A phenylalanine on an accessible strand marks the binding site on the target, a TPM domain-containing protein from Thiothrix. Beside its ring, the strand offers backbone hydrogen bonds, and a short loop leads into a helix bearing both nonpolar and charged side chains.

Target sequence: MKDNVTSLAAHTGSAKHTSVVEMLRQAIDDIEKGVDDYYPNKAVLLLLDDKNDKYRPGFYNAGMKASEMTALTKIMSDKFSLAVSGIIEL

The starting design is a 94-residue minibinder: SAEELLDMADNGAFDELDVFELADKMDEAWDLLFPNNNGERMIFDIDDDDDDDDSERSRLMRVFAILSAKFEASLSRLASKSGGSSLAAAVLAR

All structures and binding outcomes here are computed predictions, with nothing measured in an assay.

At the start, binder Met42 and Phe44 pair with the target strand and rest against that phenylalanine, Phe59, while the binder's helices lie along the target helix. Each mutant is made from the running best and compared with it. Residues belong to the binder unless marked as the target's.

The first mutant combines p.Glu40Arg and p.Ser85Asn, both in loops. Glu40 grazes target Phe59, Tyr60 and Asn61, and Ser85 hydrogen-bonds to target Asp78. The mutant scores about level with the starting design, which remains the running best. Arg40 stays at the fringe, Asn85 keeps the hydrogen bond and reaches target Ile75, and Asn37 gains a hydrogen bond to target Asn61. Extra contacts need not bring a predicted gain.

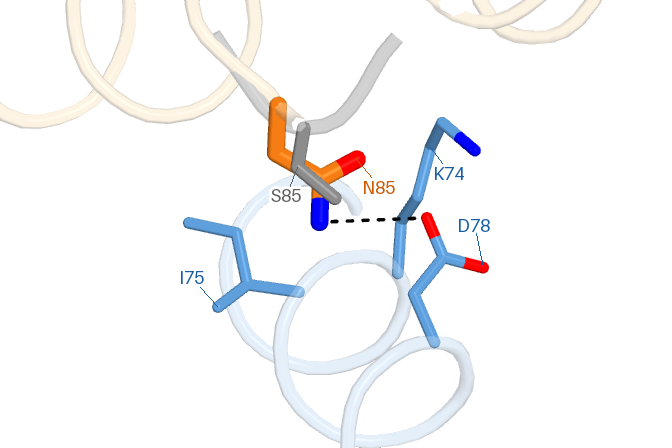
The edit p.Ser85Asn beside target Lys74, Ile75 and Asp78, with the old side chain gray, the new one orange and target residues blue. Each close-up shows one of several predicted models, with close polar atoms joined by dashes; the text counts only contacts that most of the models share.

Next come p.Asp27Ile and p.Leu75Asp. Asp27, in the second helix, lies against target Lys65 and hydrogen-bonds to the backbone of target Ala66 and Ser67, as well as that serine's side chain. Leu75, in the third helix, leans on target Lys74. The predicted loss is large. No reliable bound arrangement emerges, so the reason must be inferred: isoleucine cannot accept aspartate's hydrogen bonds, and position 75 also gives up nonpolar surface.

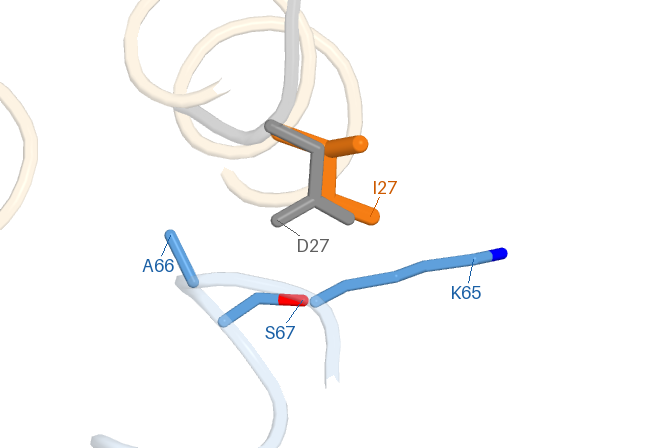
The edit p.Asp27Ile, overlaid on the earlier design's pose, with target Lys65, Ala66 and Ser67.

Another mutant carries p.Ala23Met, p.Glu40Arg, p.Phe44Leu and p.Asp45Gln. Phe44 makes a backbone hydrogen bond with target Pro57 and packs against target Phe59, whereas Ala23, Glu40 and Asp45 only brush the target. This mutant scores below the running best. Met23 now meets target Ser67 and Leu44 still touches target Phe59, but the backbone bond disappears, along with contacts from Ile43 and Ile46. This end of the binder's strand may have loosened, though no single edit can be blamed.

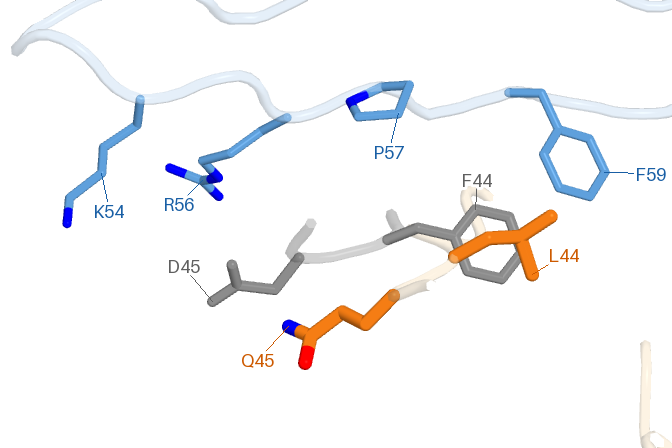
The edits p.Phe44Leu and p.Asp45Gln near target Lys54, Arg56, Pro57 and Phe59.

The pair p.Phe44Tyr and p.Leu92Tyr changes the same strand residue and a fourth-helix leucine nestled against target Glu68, Ala71 and Leu72. The mutant is predicted to bind more weakly. Tyr44 preserves the phenylalanine's contacts, while Tyr92 touches only target Glu68, hydrogen-bonding to its backbone. Ile43 and Val91 also lose contacts. A plausible reading is that the rigid, polar-tipped ring fits the target's nonpolar helix patch less well than leucine.

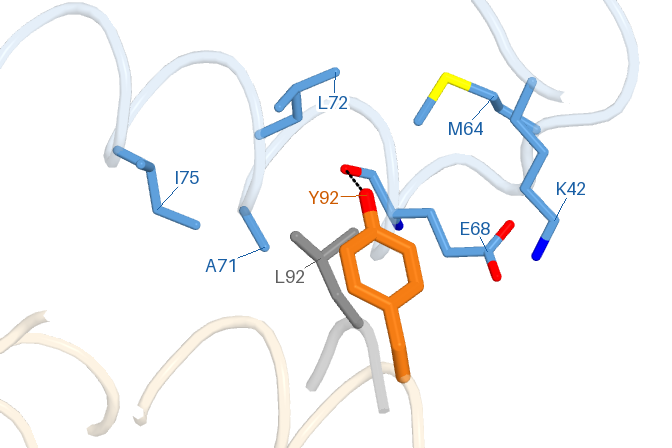
The edit p.Leu92Tyr among target residues including Glu68, Ala71 and Leu72.

With p.Asp27Trp and p.Asp47Met, two carboxylates are replaced. Asp27 hydrogen-bonds to target Ala66 and Ser67, and loop residue Asp47 forms a salt bridge with target Lys54. The edits are predicted to diminish binding sharply, and the binder can no longer be placed with confidence. Aspartate suits the start of a helix, where backbone NH groups need acceptors, and tryptophan probably cannot fill that role at position 27. Removing the salt bridge may add to the cost.

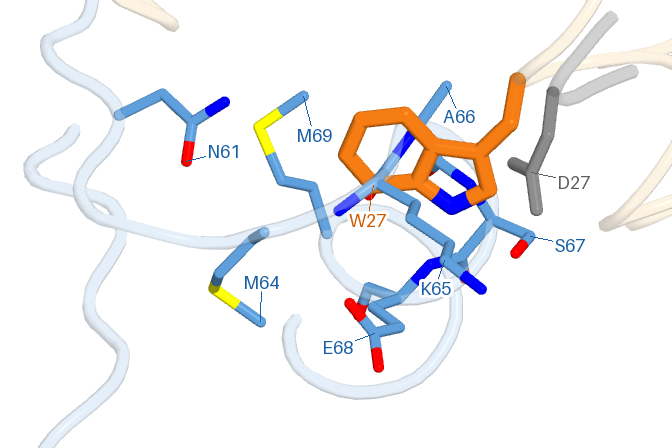
The edit p.Asp27Trp, overlaid on the earlier design's pose, near target Lys65, Ala66, Ser67 and Glu68.

Two loop edits follow, p.Arg41Leu and p.Ala79Asp. Arg41 lies against target Tyr60, and Ala79 has no lasting contact with the target. The result is a predicted gain, and both edits enter the running best. Leu41 keeps the tyrosine contact, while Asp79 stays clear of the target. Phe44 adds packing against target Pro57 and Asn37 bonds to target Asn61, although Met26 leaves target Thr70. Leucine may cover the aromatic ring better than a flexible, charged arginine, but Asp79 could contribute indirectly.

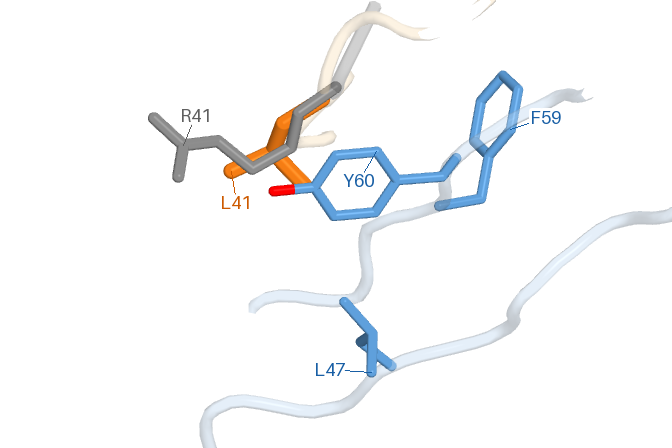
The edit p.Arg41Leu with target Leu47, Phe59 and Tyr60.

On this new background, p.Leu41Val and p.Ala88Ile alter the residue on target Tyr60 and a fourth-helix alanine facing target Ala71 and Ile75. The mutant is inferior by the score. Both new side chains keep those partners, yet Asn37, Asn38 and Gly39 lose their hydrogen bonds to the target at Asn61 and Gly63. A shorter side chain at 41 or extra bulk at 88 may shift the binder enough to disengage this loop.

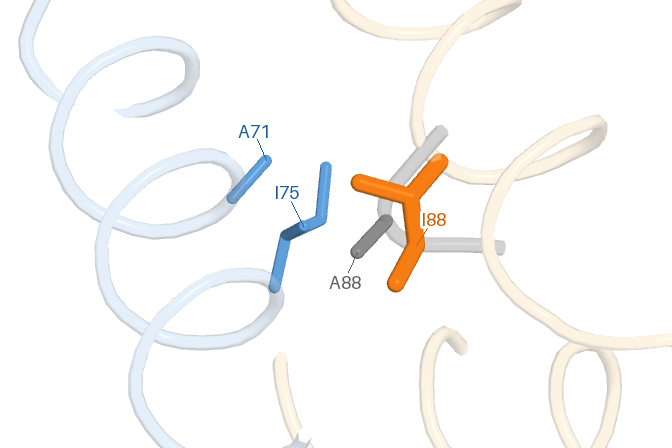
The edit p.Ala88Ile opposite target Ala71 and Ile75.

The next mutant brings together p.Leu41Arg, p.Ala65Asn, p.Glu72Met and p.Val91Ala. Leu41 covers target Tyr60, Glu72 meets target Thr70, and Val91 sits against target Ser67 and Ala71, while Ala65 has no regular partner on the target. Binding is predicted to weaken. Met72 additionally reaches target Lys74 and Arg41 retains the tyrosine, but Ala91 falls out of contact and the hydrogen bonds from Asn37 and Asn38 vanish. New packing along the third helix apparently does not offset these losses.

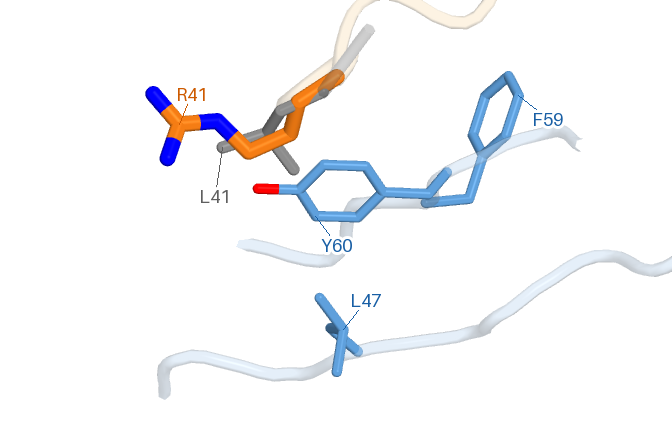
The edit p.Leu41Arg with target Leu47, Phe59 and Tyr60.

Now p.Asn38Asp accompanies p.Ser85Asn. Asn38 hydrogen-bonds to the backbone of target Gly63, and Ser85 to target Asp78. This mutant is predicted to bind more tightly and becomes the running best. Asp38 keeps the backbone bond, while Asn85 hydrogen-bonds to target Lys74 and Asp78 and packs against target Ile75 and Asp78. An amide both donates and accepts hydrogen bonds, which suits these oppositely charged neighbours. Still, p.Ser85Asn made no clear difference alongside p.Glu40Arg, so the gain may depend on Asp38 or the changed background.

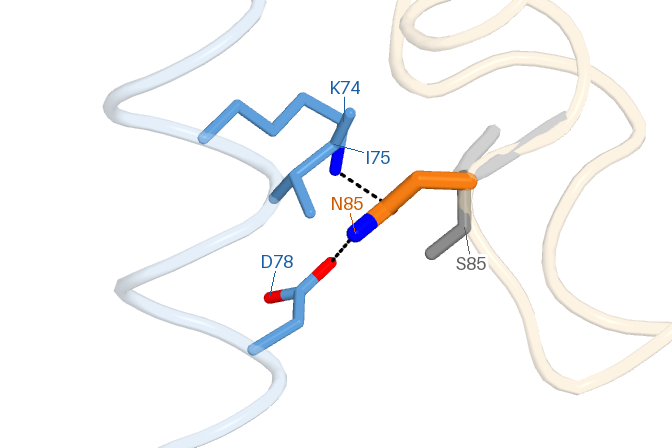
The edit p.Ser85Asn beside target Lys74, Ile75 and Asp78.

The edits p.Glu40Gly and p.Ala88Leu replace a glutamate that skims target Phe59 and Tyr60 and the alanine against target Ala71 and Ile75. They bring a predicted loss. Leu88 extends to target Leu72, but Asn37 and Asp38 lose their hydrogen bonds to the target. This resembles the mutant containing Ile88 and suggests that bulk here displaces the binder, although glycine could also slacken the loop directly.

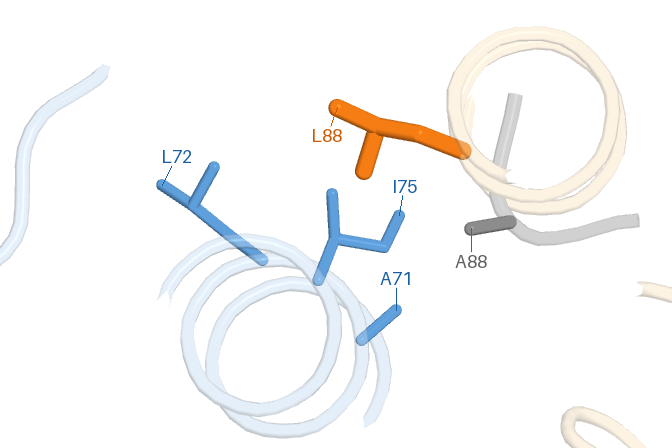
The edit p.Ala88Leu near target Ala71, Leu72 and Ile75, with the old binder overlaid on the new pose.

Both p.Met26Pro and p.Ser76His fall in helices, where Met26 rests on target Ala66 and Ser76 just reaches target Lys74. The mutant scores far below the running best. Pro26 hardly meets target Ala66, His76 remains peripheral, and Asn85 loses its packing against target Asp78. Proline lacks the backbone NH that a helix uses, so it probably distorts the turn that positions Asp27.

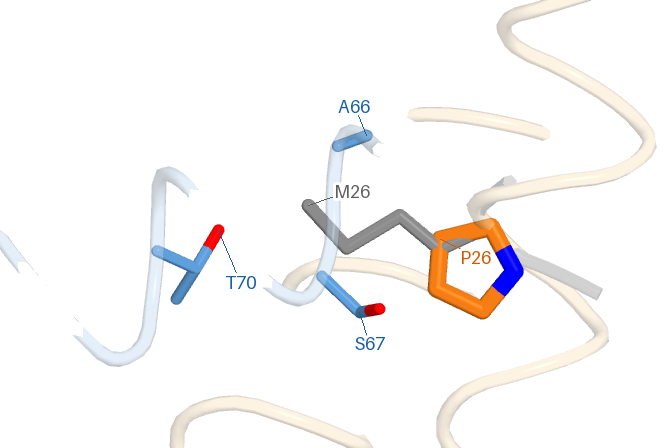
The edit p.Met26Pro with target Ala66, Ser67 and Thr70.

In the mutant with p.Asp27Lys and p.Phe64Leu, the aspartate bonded to target Ala66 and Ser67 changes along with a third-helix residue that by now only grazes target Ala66. A large predicted loss follows. Neither new side chain holds a contact with the target, and Leu75 and Asn85 let go of target Lys74. A positive charge probably sits poorly beside target Lys65 and the helix's exposed NH groups. Every replacement tried at position 27 removes the acceptor, though each comes with a second edit.

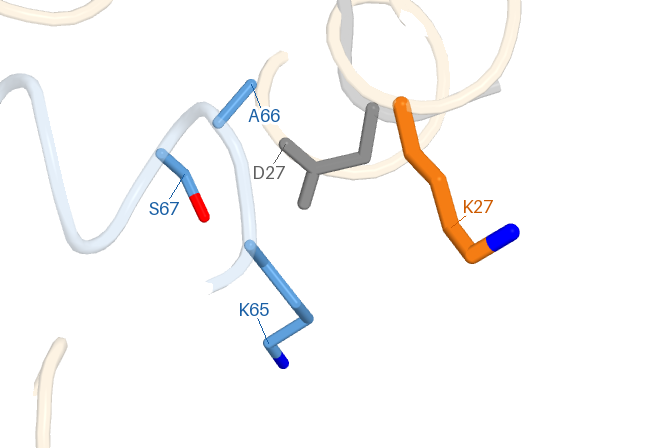
The edit p.Asp27Lys with target Lys65, Ala66 and Ser67.

Two familiar edits, p.Leu41Arg and p.Ala88Leu, now appear together, at the contacts with target Tyr60 and with target Ala71 and Ile75, respectively. The mutant is markedly inferior by the score. Arg41 still meets the tyrosine, but Leu88 touches only target Ile75. Asn85 loses target Lys74 and Ile75, and Asn37 loses target Asn61. The drop exceeds that of Leu88 paired with Gly40, which supports the inference that leucine is useful at position 41.

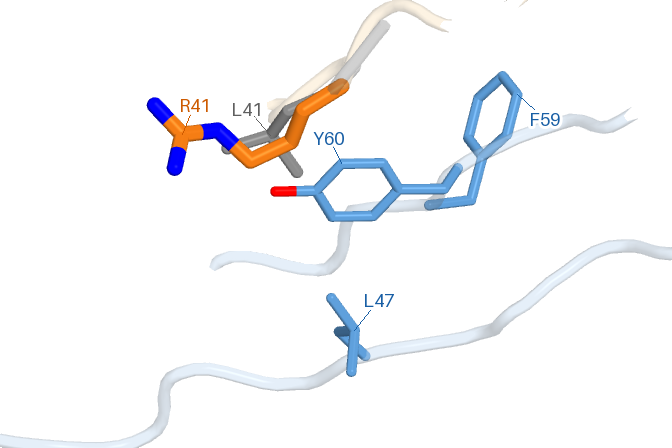
The edit p.Leu41Arg beside target Leu47, Phe59 and Tyr60.

A further mutant combines p.Met26Leu, p.Glu40Arg, p.Ser80Arg and p.Gly84Ile. Met26 touches target Ala66, Glu40 skims the target strand, and loop residues Ser80 and Gly84 have no stable contact with the target. The set is predicted to boost binding, and all four edits are carried forward. Leu26 packs against target Ala66 and Ser67, Arg40 remains marginal, and Arg80 and Ile84 stay off the interface. Asn85 keeps only its hydrogen bond to target Asp78. Leucine may fit the start of the target helix more snugly, but the contacts do not fully explain the gain.

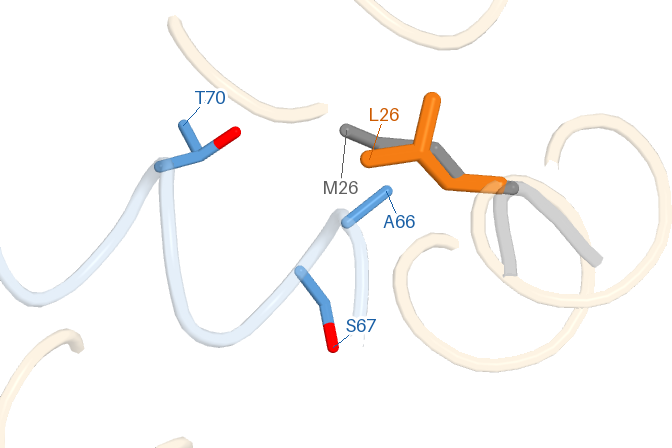
The edit p.Met26Leu with target Ala66, Ser67 and Thr70.

The edits p.Arg40Lys, p.Leu41Val, p.Asp79Ser and p.Asn85Thr all lie in loops. Arg40 brushes the target strand, Leu41 covers target Tyr60, Asp79 lacks a steady partner, and Asn85 bonds to target Asp78. The mutant is predicted to bind far more weakly. Lys40, Val41 and Ser79 roughly repeat their predecessors' roles, and Ser76 gains a bond to target Lys74. However, Thr85 disengages, and Val91 and Leu92 lose part of their packing. Position 85 may help seat the fourth helix, and valine may again be a poor substitute at 41.

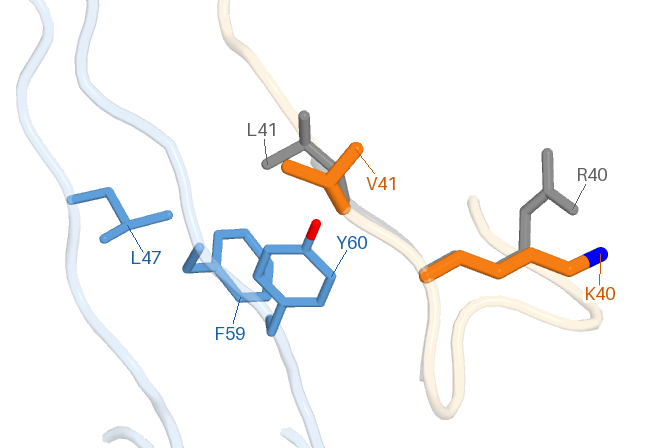
The edits p.Leu41Val and p.Arg40Lys near target Leu47, Phe59 and Tyr60.

Another combination is p.Ala23Gly, p.Gly39Ala, p.Ile46Lys and p.Ala88Ser. Ala23 lightly touches target Ser67, Gly39 shares a backbone hydrogen bond with target Asn61, Ile46 now has no persistent contact, and Ala88 faces target Ala71 and Ile75. The mutant scores below the running best. These contacts all survive, and Lys46 grazes target Tyr55, so the interface offers no clear explanation. Glycine may destabilize the second helix, or the serine hydroxyl may be ill suited to its nonpolar neighbours.

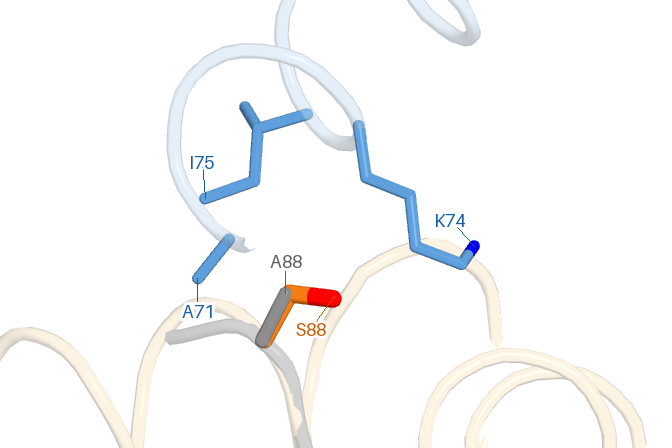
The edit p.Ala88Ser opposite target Ala71, Lys74 and Ile75.

The best design overall carries p.Met26Leu, p.Asn38Asp, p.Glu40Arg, p.Arg41Leu, p.Ala79Asp, p.Ser80Arg, p.Gly84Ile and p.Ser85Asn. It scores far above the start, and its interface is predicted with confidence.

Final sequence: SAEELLDMADNGAFDELDVFELADKLDEAWDLLFPNNDGRLMIFDIDDDDDDDDSERSRLMRVFAILSAKFEASLSRLDRKSGINSLAAAVLAR

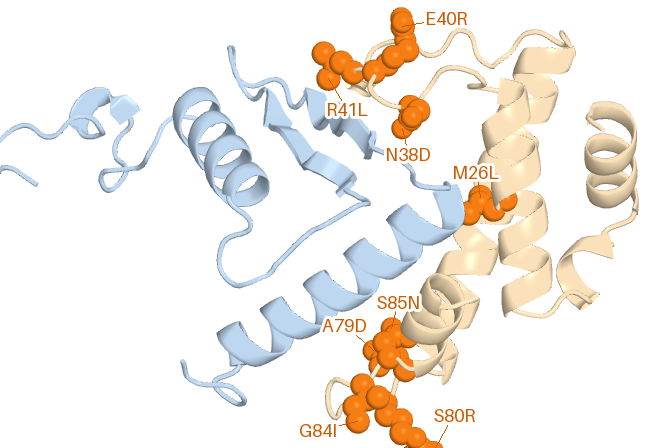
The whole final complex, with the target pale blue, the binder pale orange and side chains that differ from the start as orange spheres.

The predictions favor a binder that engages the target's strand and helix together, although the grouped edits make each position's preference an inference. Along the strand, they favor backbone pairing through Gly39, Met42 and Phe44, with Trp30, Met42 and Phe44 around target Phe59 and a leucine at 41 on target Tyr60. The polar side chains of Asn37 and Asp38 tie the adjoining loop to target Asn61 and Gly63.

At the start of the target helix, they favor aspartate at 27 to accept hydrogen bonds, with a nonpolar residue such as leucine at 26. Along that helix, the best design sets Phe71 and Glu72 against target Thr70, a small alanine at 88 and the aliphatic Val91 and Leu92 around target Ala71, and asparagine at 85 within bonding reach of target Asp78. The changes to avoid, by these predictions, are nonpolar or positive residues at 27, proline at 26, arginine or valine at 41, threonine at 85, larger or polar side chains at 88, and substitutions that reduce the contacts at 44, 91 or 92.